The target is a DUF4376 domain-containing protein from Vogesella sp. EB.

Target sequence: MTRQQFGAARAAKLAELERDCSNAIIAGFASAALGNVHTYPAKDTDQQNLASSVLSSLMPNLPIDWATPFWCADENGNWAMRPHSATQIQQVGIDGKSAIIVAIQCKAVLEATMMAIDLYAPDATERLEAIKWPA

Starting nanobody, numbered sequentially rather than by an antibody scheme: QVQLQESGGGVVGPGGSLRLACAFSGRTFIIVMIAWFRQTPGEERDFVAAIVMVSGSPSYGDFVEGRFTITRDNAKNTVNLQMNFLKPEDTADYYCAAVPLFRGLGRLAYWGQGTQVTVSS

The predicted pose of the binder on its target:
Amino acid sequence: MTRQQFGAARAAKLAELERDCSNAIIAGFASAALGNVHTYPAKDTDQQNLASSVLSSLMPNLPIDWATPFWCADENGNWAMRPHSATQIQQVGIDGKSAIIVAIQCKAVLEATMMAIDLYAPDATERLEAIKWPA
Amino acid sequence: QVQLQESGGGVVGPGGSLRLACAFSGRTFIIVMIAWFRQTPGEERDFVAAIVMVSGSPSYGDFVEGRFTITRDNAKNTVNLQMNFLKPEDTADYYCAAVPLFRGLGRLAYWGQGTQVTVSS
């Protein structure tokens, strides 16, 4: 592979990793806020609903038994609207943000690995092709 | 490509303390959460505690009642479970599990081999 061809292949891999990161962010995340691990949706409207739910939990003078329903799946994959206390929905918000940070960090690690490839090494193309988003 | 190893189990009297460790290795940058579960023979696993790796935010099962503390040591790639005021009903095999970064809607978890905790007089 020529230097120009390797540069083009590296640019294509970067675009692939960007798309994979974006897809991972919207795929959902895990939170143990309800006392067991649940799965939460993370498409754009789900993120907006979560942000709104967290904001509602921060309003002054909430009843001690205040709760907001939120769509999530249990360990068996059963989806339902489940009540979340103020503390619980705030933890879900933190966990969603944390999952986004991990996705961005994963992209950064894979990009650094790719940028460390010596284009003149005999295995450069094989090493580039081996860089993949975690399955 | 994440490996987990529990340690720190043993035998203690009621009211005693133990500190469990979950050492993780491999592609650790994909881990979002590490959780502890426990299991007694013939029963389903119980959720004990979880920690979100980026934020350090902990969660606990109801039966913990403030007796356990989960923490992370970034330098050692370990997650620790400090267990205080142990009761005979805390006797179980304790497992750590890692929840990796999701791709799609699937859930993937990596599990350790377990460490036995026995609380007896």
């Amino acid at each position: 592979m020529t230097r120009q061809q390797f540069g083009a292949a590296r640019a294509a891999k970067l675009a692939e990793l960007e798309r994979d990161c974006s897809n991972a962010i919207i795929a959902g995340f895990a939170s143990a806020a309800l006392g067991n691990v649940h799965t939460y949706p993370a498409k754009d409207t789900d993120q907006q609903n979560l942000a709104s739910s967290v904001l509602s939990s921060l309003m002054p003078n909430l009843p001690i038994d205040w709760a907001t329903p939120f769509w999530c799946a249990d360990e068996n994959g059963n989806w339902a609207m489940r009540p979340h206390s103020a503390t619980q929905i705030q933890q879900v918000g933190i966990d969603g943000k944390s999952a986004i940070i991990v996705a961005i960090q994963c992209k950064a690690v894979l990009e650094a690995t790719m940028m460390a490839i010596d284009l003149y090494a005999p295995d450069a193309t094989e090493r580039l092709e081996a860089i993949k988003w975690p399955a | 490509q994440v490996q987990l190893q529990e340690s720190g189990g043993g035998v203690v009297g009621p009211g005693g303390s133990l500190r469990l460790a979950c050492a993780f290795s491999g592609r650790t940058f994909i881990i979002v959460m590490i959780a502890w579960f426990r299991q007694t023979p013939g029963e389903e696993r119980d959720f004990v505690a979880a920690i979100v790796m980026v934020s350090g935010s902990p969660s606990y099962g109801d039966f913990v009642e403030g007796r356990f503390t989960i923490t992370r040591d970034n330098a050692k790639n370990t997650v620790n479970l400090q267990m205080n005021f142990l009761k005979p009903e805390d006797t179980a095999d304790y497992y750590c599990a890692a929840v990796p970064l999701f791709r799609g809607l699937g859930r993937l978890a990596y599990w350790g081999q377990g460490t036995q905790v026995t609380v007896s007089s």

All structures and binding changes here are computed predictions, not measurements.

Step 1. Does a variant with I to R at position 31 and V to R at position 52 outperform the starting nanobody, our reference?

Prediction: No, it falls far short. In the reference, I31 in CDR1 grazes target V102, and V52 in CDR2 grazes target Q91, D95 and S98. The variant cannot be placed reliably, perhaps because long, charged arginines fit poorly against this helix.

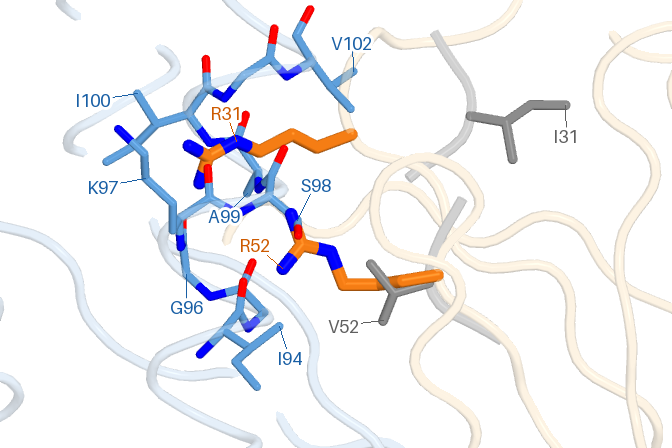
I to R at 31 and V to R at 52, overlaid on the reference pose near target D95, S98 and V102, with old side chains gray, new ones orange and target residues blue. Dashes in these pictures mark polar contacts in a single prediction; some don't hold up in repeat predictions, and the text doesn't count them.

Step 2. Should L to F at position 105 make the nanobody bind worse?

Prediction: No, about the same. This CDR3 leucine only brushes target A27, whereas the ring rests against target T39 and W79. The added contact brings no evident benefit, so L105 stays.

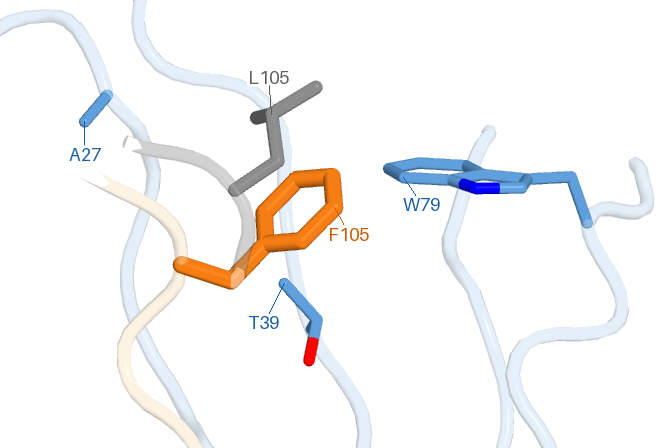
L to F at 105, with target A27, T39 and W79.

Step 3. Do V to R at position 52 and M to A at position 53 reduce binding?

Prediction: Yes, greatly. No dependable complex emerges. Binder M53 has no steady target contact to lose, so suspicion falls on R52, shared with step 1, though neither step isolates it.

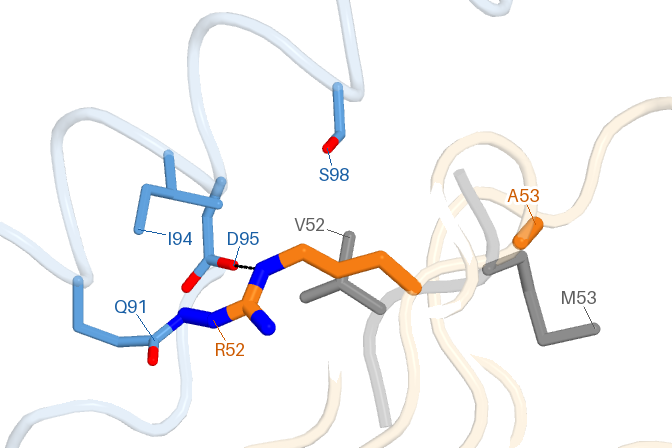
V to R at 52 and M to A at 53, with target Q91, D95 and S98.

Step 4. Any binding penalty from F to L at position 29 and G to Y at position 104?

Prediction: Yes, a large one. Binder F29 in CDR1 lies against target C106 and V109, while G104 in CDR3 skims target A27. The variant's placement is uncertain; losing a ring at 29 or crowding one in at 104 could be responsible.

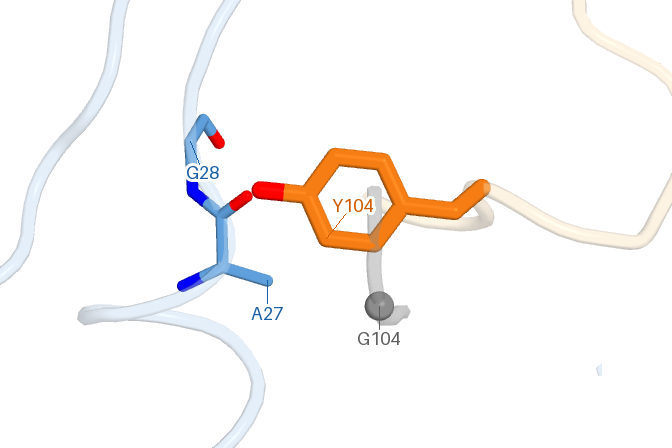
G to Y at 104, overlaid on the reference pose near target A27 and G28.

Step 5. Does combining S to T at position 57 with R to G at position 103 outperform the reference?

Prediction: Yes, and this becomes the reference. S57 in CDR2 lightly touches target Q91 and I94; threonine, with its extra methyl, settles against Q91. Binder R103 gives up a salt bridge to target D20 and contact with W133, leaving a glycine that grazes target A27 and G28. Better packing or a freer CDR3 may outweigh that loss.

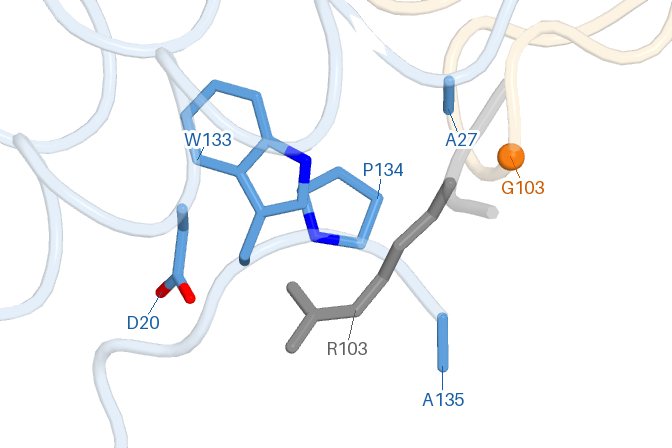
R to G at 103, with target D20, A27 and W133.

Step 6. Should F to K at position 29 bind worse than the reference?

Prediction: Yes, far worse, with no reliable bound arrangement. This lone substitution suggests that the nonpolar patch at target C106 and V109 suits an aromatic ring much better than a flexible, charged chain.

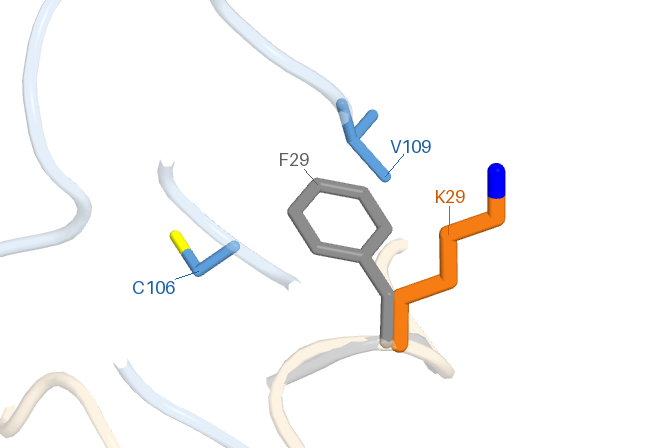
F to K at 29, overlaid on the reference pose near target C106 and V109.

Step 7. Do V to T at position 52 and F to I at position 102 reduce binding?

Prediction: No, binding holds. Threonine is about valine's size and keeps a light touch on target D95, though not S98. Binder F102, which by now leans on target A135, becomes an isoleucine that only brushes target A24. The ring seems dispensable, but neither substitution is kept.

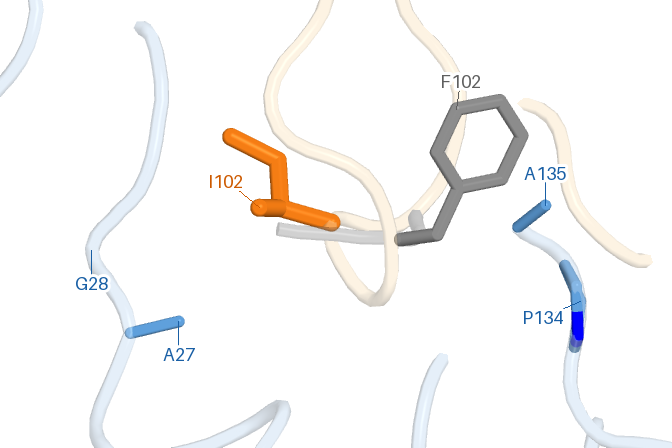
F to I at 102, with target A27, P134 and A135.

Step 8. Any binding penalty from V to I at position 32?

Prediction: Yes, a penalty. Both CDR1 side chains sit against target A99 and V102. Elsewhere, binder V99 gains contact with target A30 and the backbone of binder G106 hydrogen-bonds to target T39, but binder V54 loses its packing against target S98. The extra carbon may nudge the nanobody into a poorer overall fit.

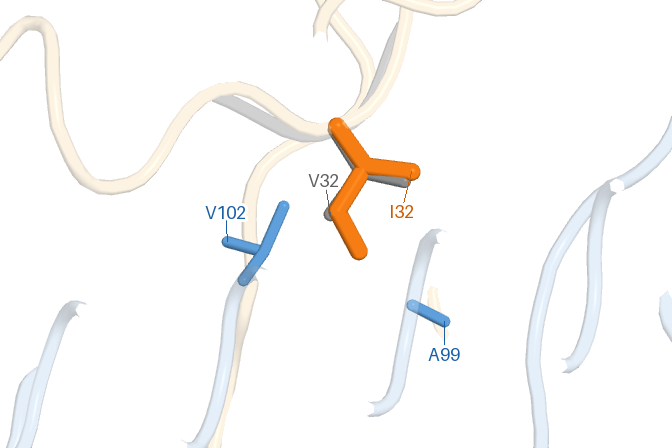
V to I at 32, with target A99 and V102.

Step 9. Does pairing P to T at position 58 with F to G at position 102 outperform the reference?

Prediction: Yes, and both substitutions carry forward. P58 in CDR2 makes no steady contact, while threonine just reaches target Q91. Binder position 102 trades packing against target A135 for a faint touch on A24. These contacts hardly explain the gain; greater loop freedom is one possibility.

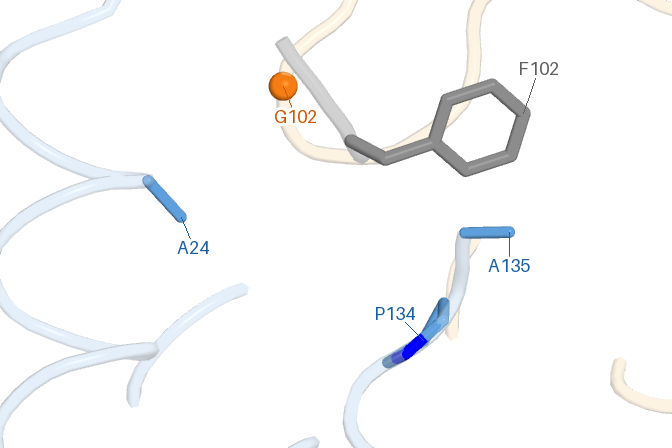
F to G at 102, with target A24, P134 and A135.

Step 10. Should F to S at position 29 with G to R at position 104 bind worse?

Prediction: Yes, far worse, and the binding geometry is unresolved. Serine is probably too small and polar to cover target C106 and V109. The backbone of binder G104 now hydrogen-bonds to target T39 in the reference, an arrangement arginine might also disturb.

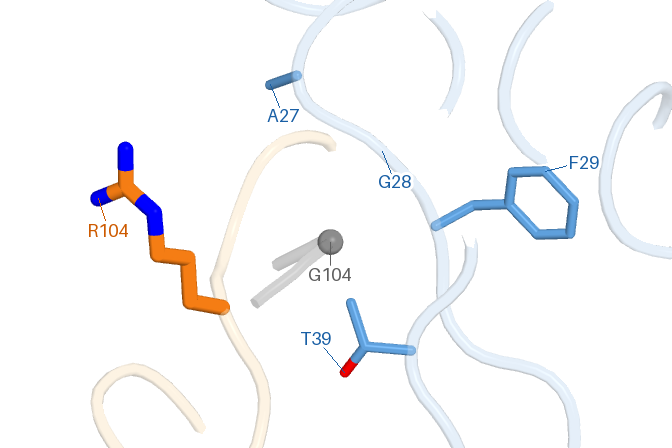
G to R at 104, overlaid on the reference pose near target A27, G28 and T39.

Step 11. Does L to V at position 101 reduce binding?

Prediction: No, it increases it, giving a new reference. This CDR3 leucine contacts target A24, V102, A103, C106 and W133. Valine keeps V102, A103 and W133, and binder F29 additionally reaches target L110. The shorter hydrophobic side chain may let that ring seat more fully.

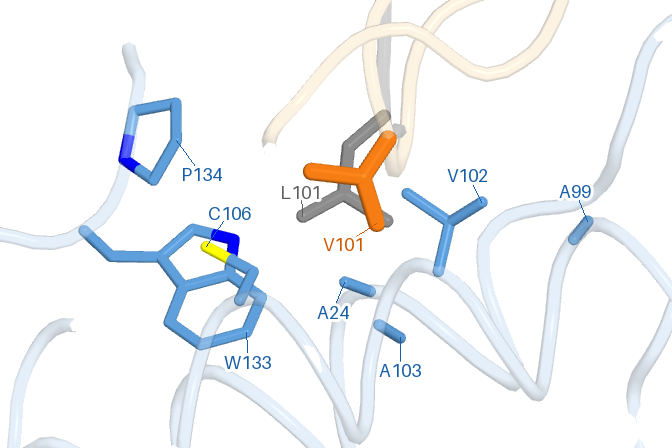
L to V at 101, with target V102, A103, C106 and W133.

Step 12. Any binding penalty from S to D at position 55 and L to Q at position 105?

Prediction: Yes, a heavy one. Binder position 55 grazes target I94 and S98 either way, and neither residue at 105 holds a steady contact. Yet binder F29 loses target L110, and binder S59 loses a hydrogen bond to target Q91. A charge beside nonpolar I94 may shift the interface.

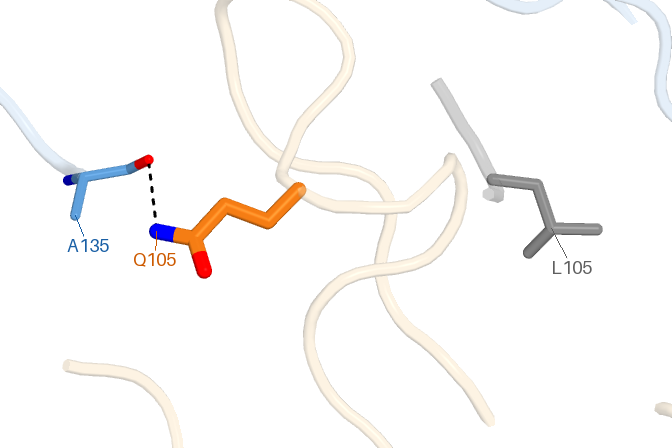
L to Q at 105, with the old binder overlaid on the new pose near target A135.

Step 13. Does a variant with I to T at position 30 and I to R at position 31 outperform the reference?

Prediction: No, it underperforms badly and finds no convincing placement. Binder I30 normally rests on target P134, and I31 skims target V102. Both replacements bring polarity to nonpolar surfaces, so either could contribute.

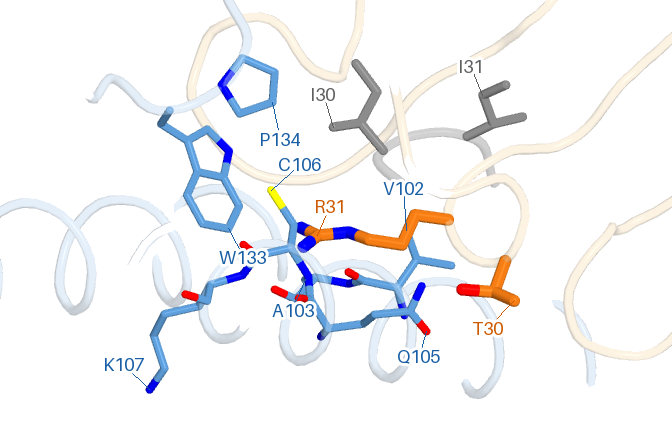
I to T at 30 and I to R at 31, overlaid on the reference pose near target V102 and P134.

Step 14. Should R to E at position 27 with S to D at position 55 bind worse?

Prediction: Yes, much worse. R27 in CDR1 hydrogen-bonds to the backbone of target K132; glutamate cannot donate such a bond and merely brushes target P134. Binder D55 still grazes target I94 and S98. Binder F29 again loses target L110, and binder S59 loses hydrogen bonds to target Q91 and the A32 backbone. The resemblance to step 12 implicates D55 without isolating it.

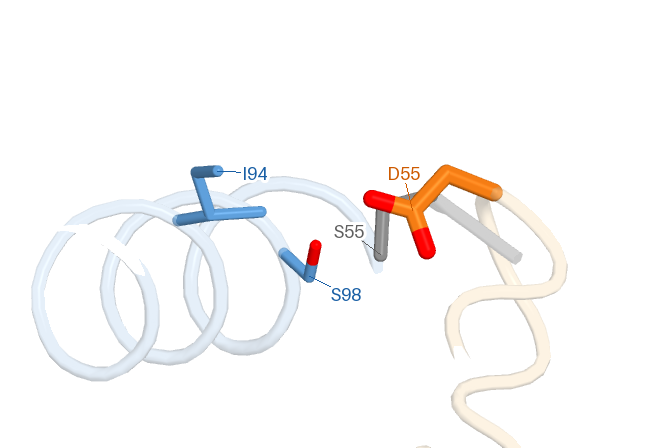
S to D at 55, with target I94 and S98.

Step 15. Do F to I at position 29 and R to P at position 107 reduce binding?

Prediction: Yes, sharply, leaving no trustworthy complex. Isoleucine is hydrophobic but may not span target C106, V109 and L110 as the ring does. Binder R107 has no steady contact, although proline there could distort CDR3.

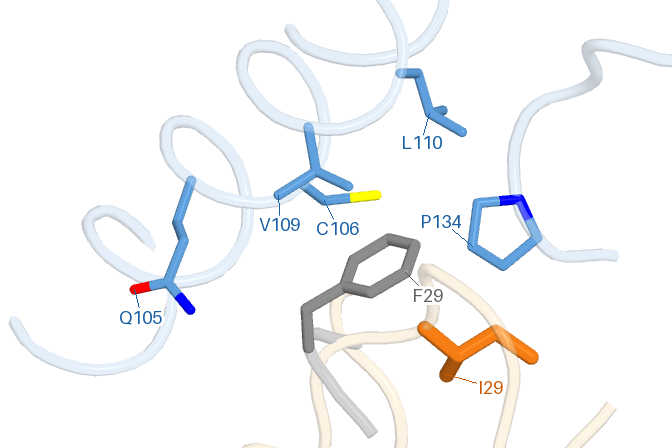
F to I at 29, overlaid on the reference pose near target C106, V109 and L110.

Step 16. Any binding penalty from V to L at position 32 and T to Y at position 57?

Prediction: Yes, a severe one, with no clear bound position. Binder V32 fits against target A99 and V102, and binder T57 against target Q91. Both replacements are bulkier, so crowding is plausible, in line with step 8.

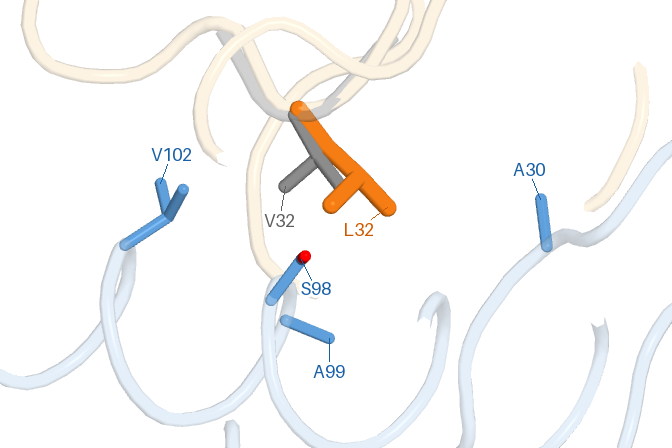
V to L at 32, with target A30, A99 and V102.

The best design comes from step 11 and is predicted to bind far better than the start. It carries S to T at position 57, P to T at 58, L to V at 101, F to G at 102 and R to G at 103.

Final sequence: QVQLQESGGGVVGPGGSLRLACAFSGRTFIIVMIAWFRQTPGEERDFVAAIVMVSGTTSYGDFVEGRFTITRDNAKNTVNLQMNFLKPEDTADYYCAAVPVGGGLGRLAYWGQGTQVTVSS

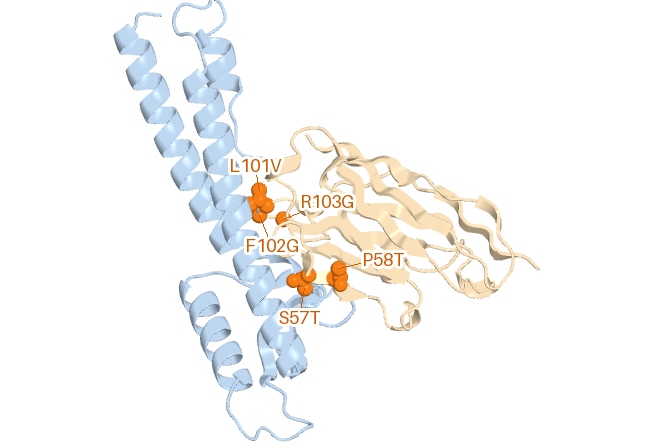
The final complex, with the target pale blue, the binder pale orange and the substituted side chains as orange spheres.

The predictions favor a closely fitted hydrophobic interface. Binder F29 covers target C106, V109 and L110, and every variant lacking that ring fares far worse. Compact valines suit binder position 32, against target A99 and V102, and position 101, against target V102, A103 and W133. Binder I30 adds contact with target P134. Binder M33 and F47 cover parts of the target stretch from A30 to V37, and binder V54 meets target S98 and I101, though these three are never varied.

Polar contacts complete the modelled site: binder R27 bonds to the target K132 backbone, binder S59 bonds to target Q91 and the A32 backbone, and binder T57 rests against Q91. Glycines at binder positions 102 and 103 are favored, each alongside a threonine substitution in CDR2. The predictions argue against lysine at binder position 29 and extra bulk at 32. On the weaker evidence of paired substitutions, they also discourage arginine at 31 or 52, aspartate at 55 and large side chains at 104.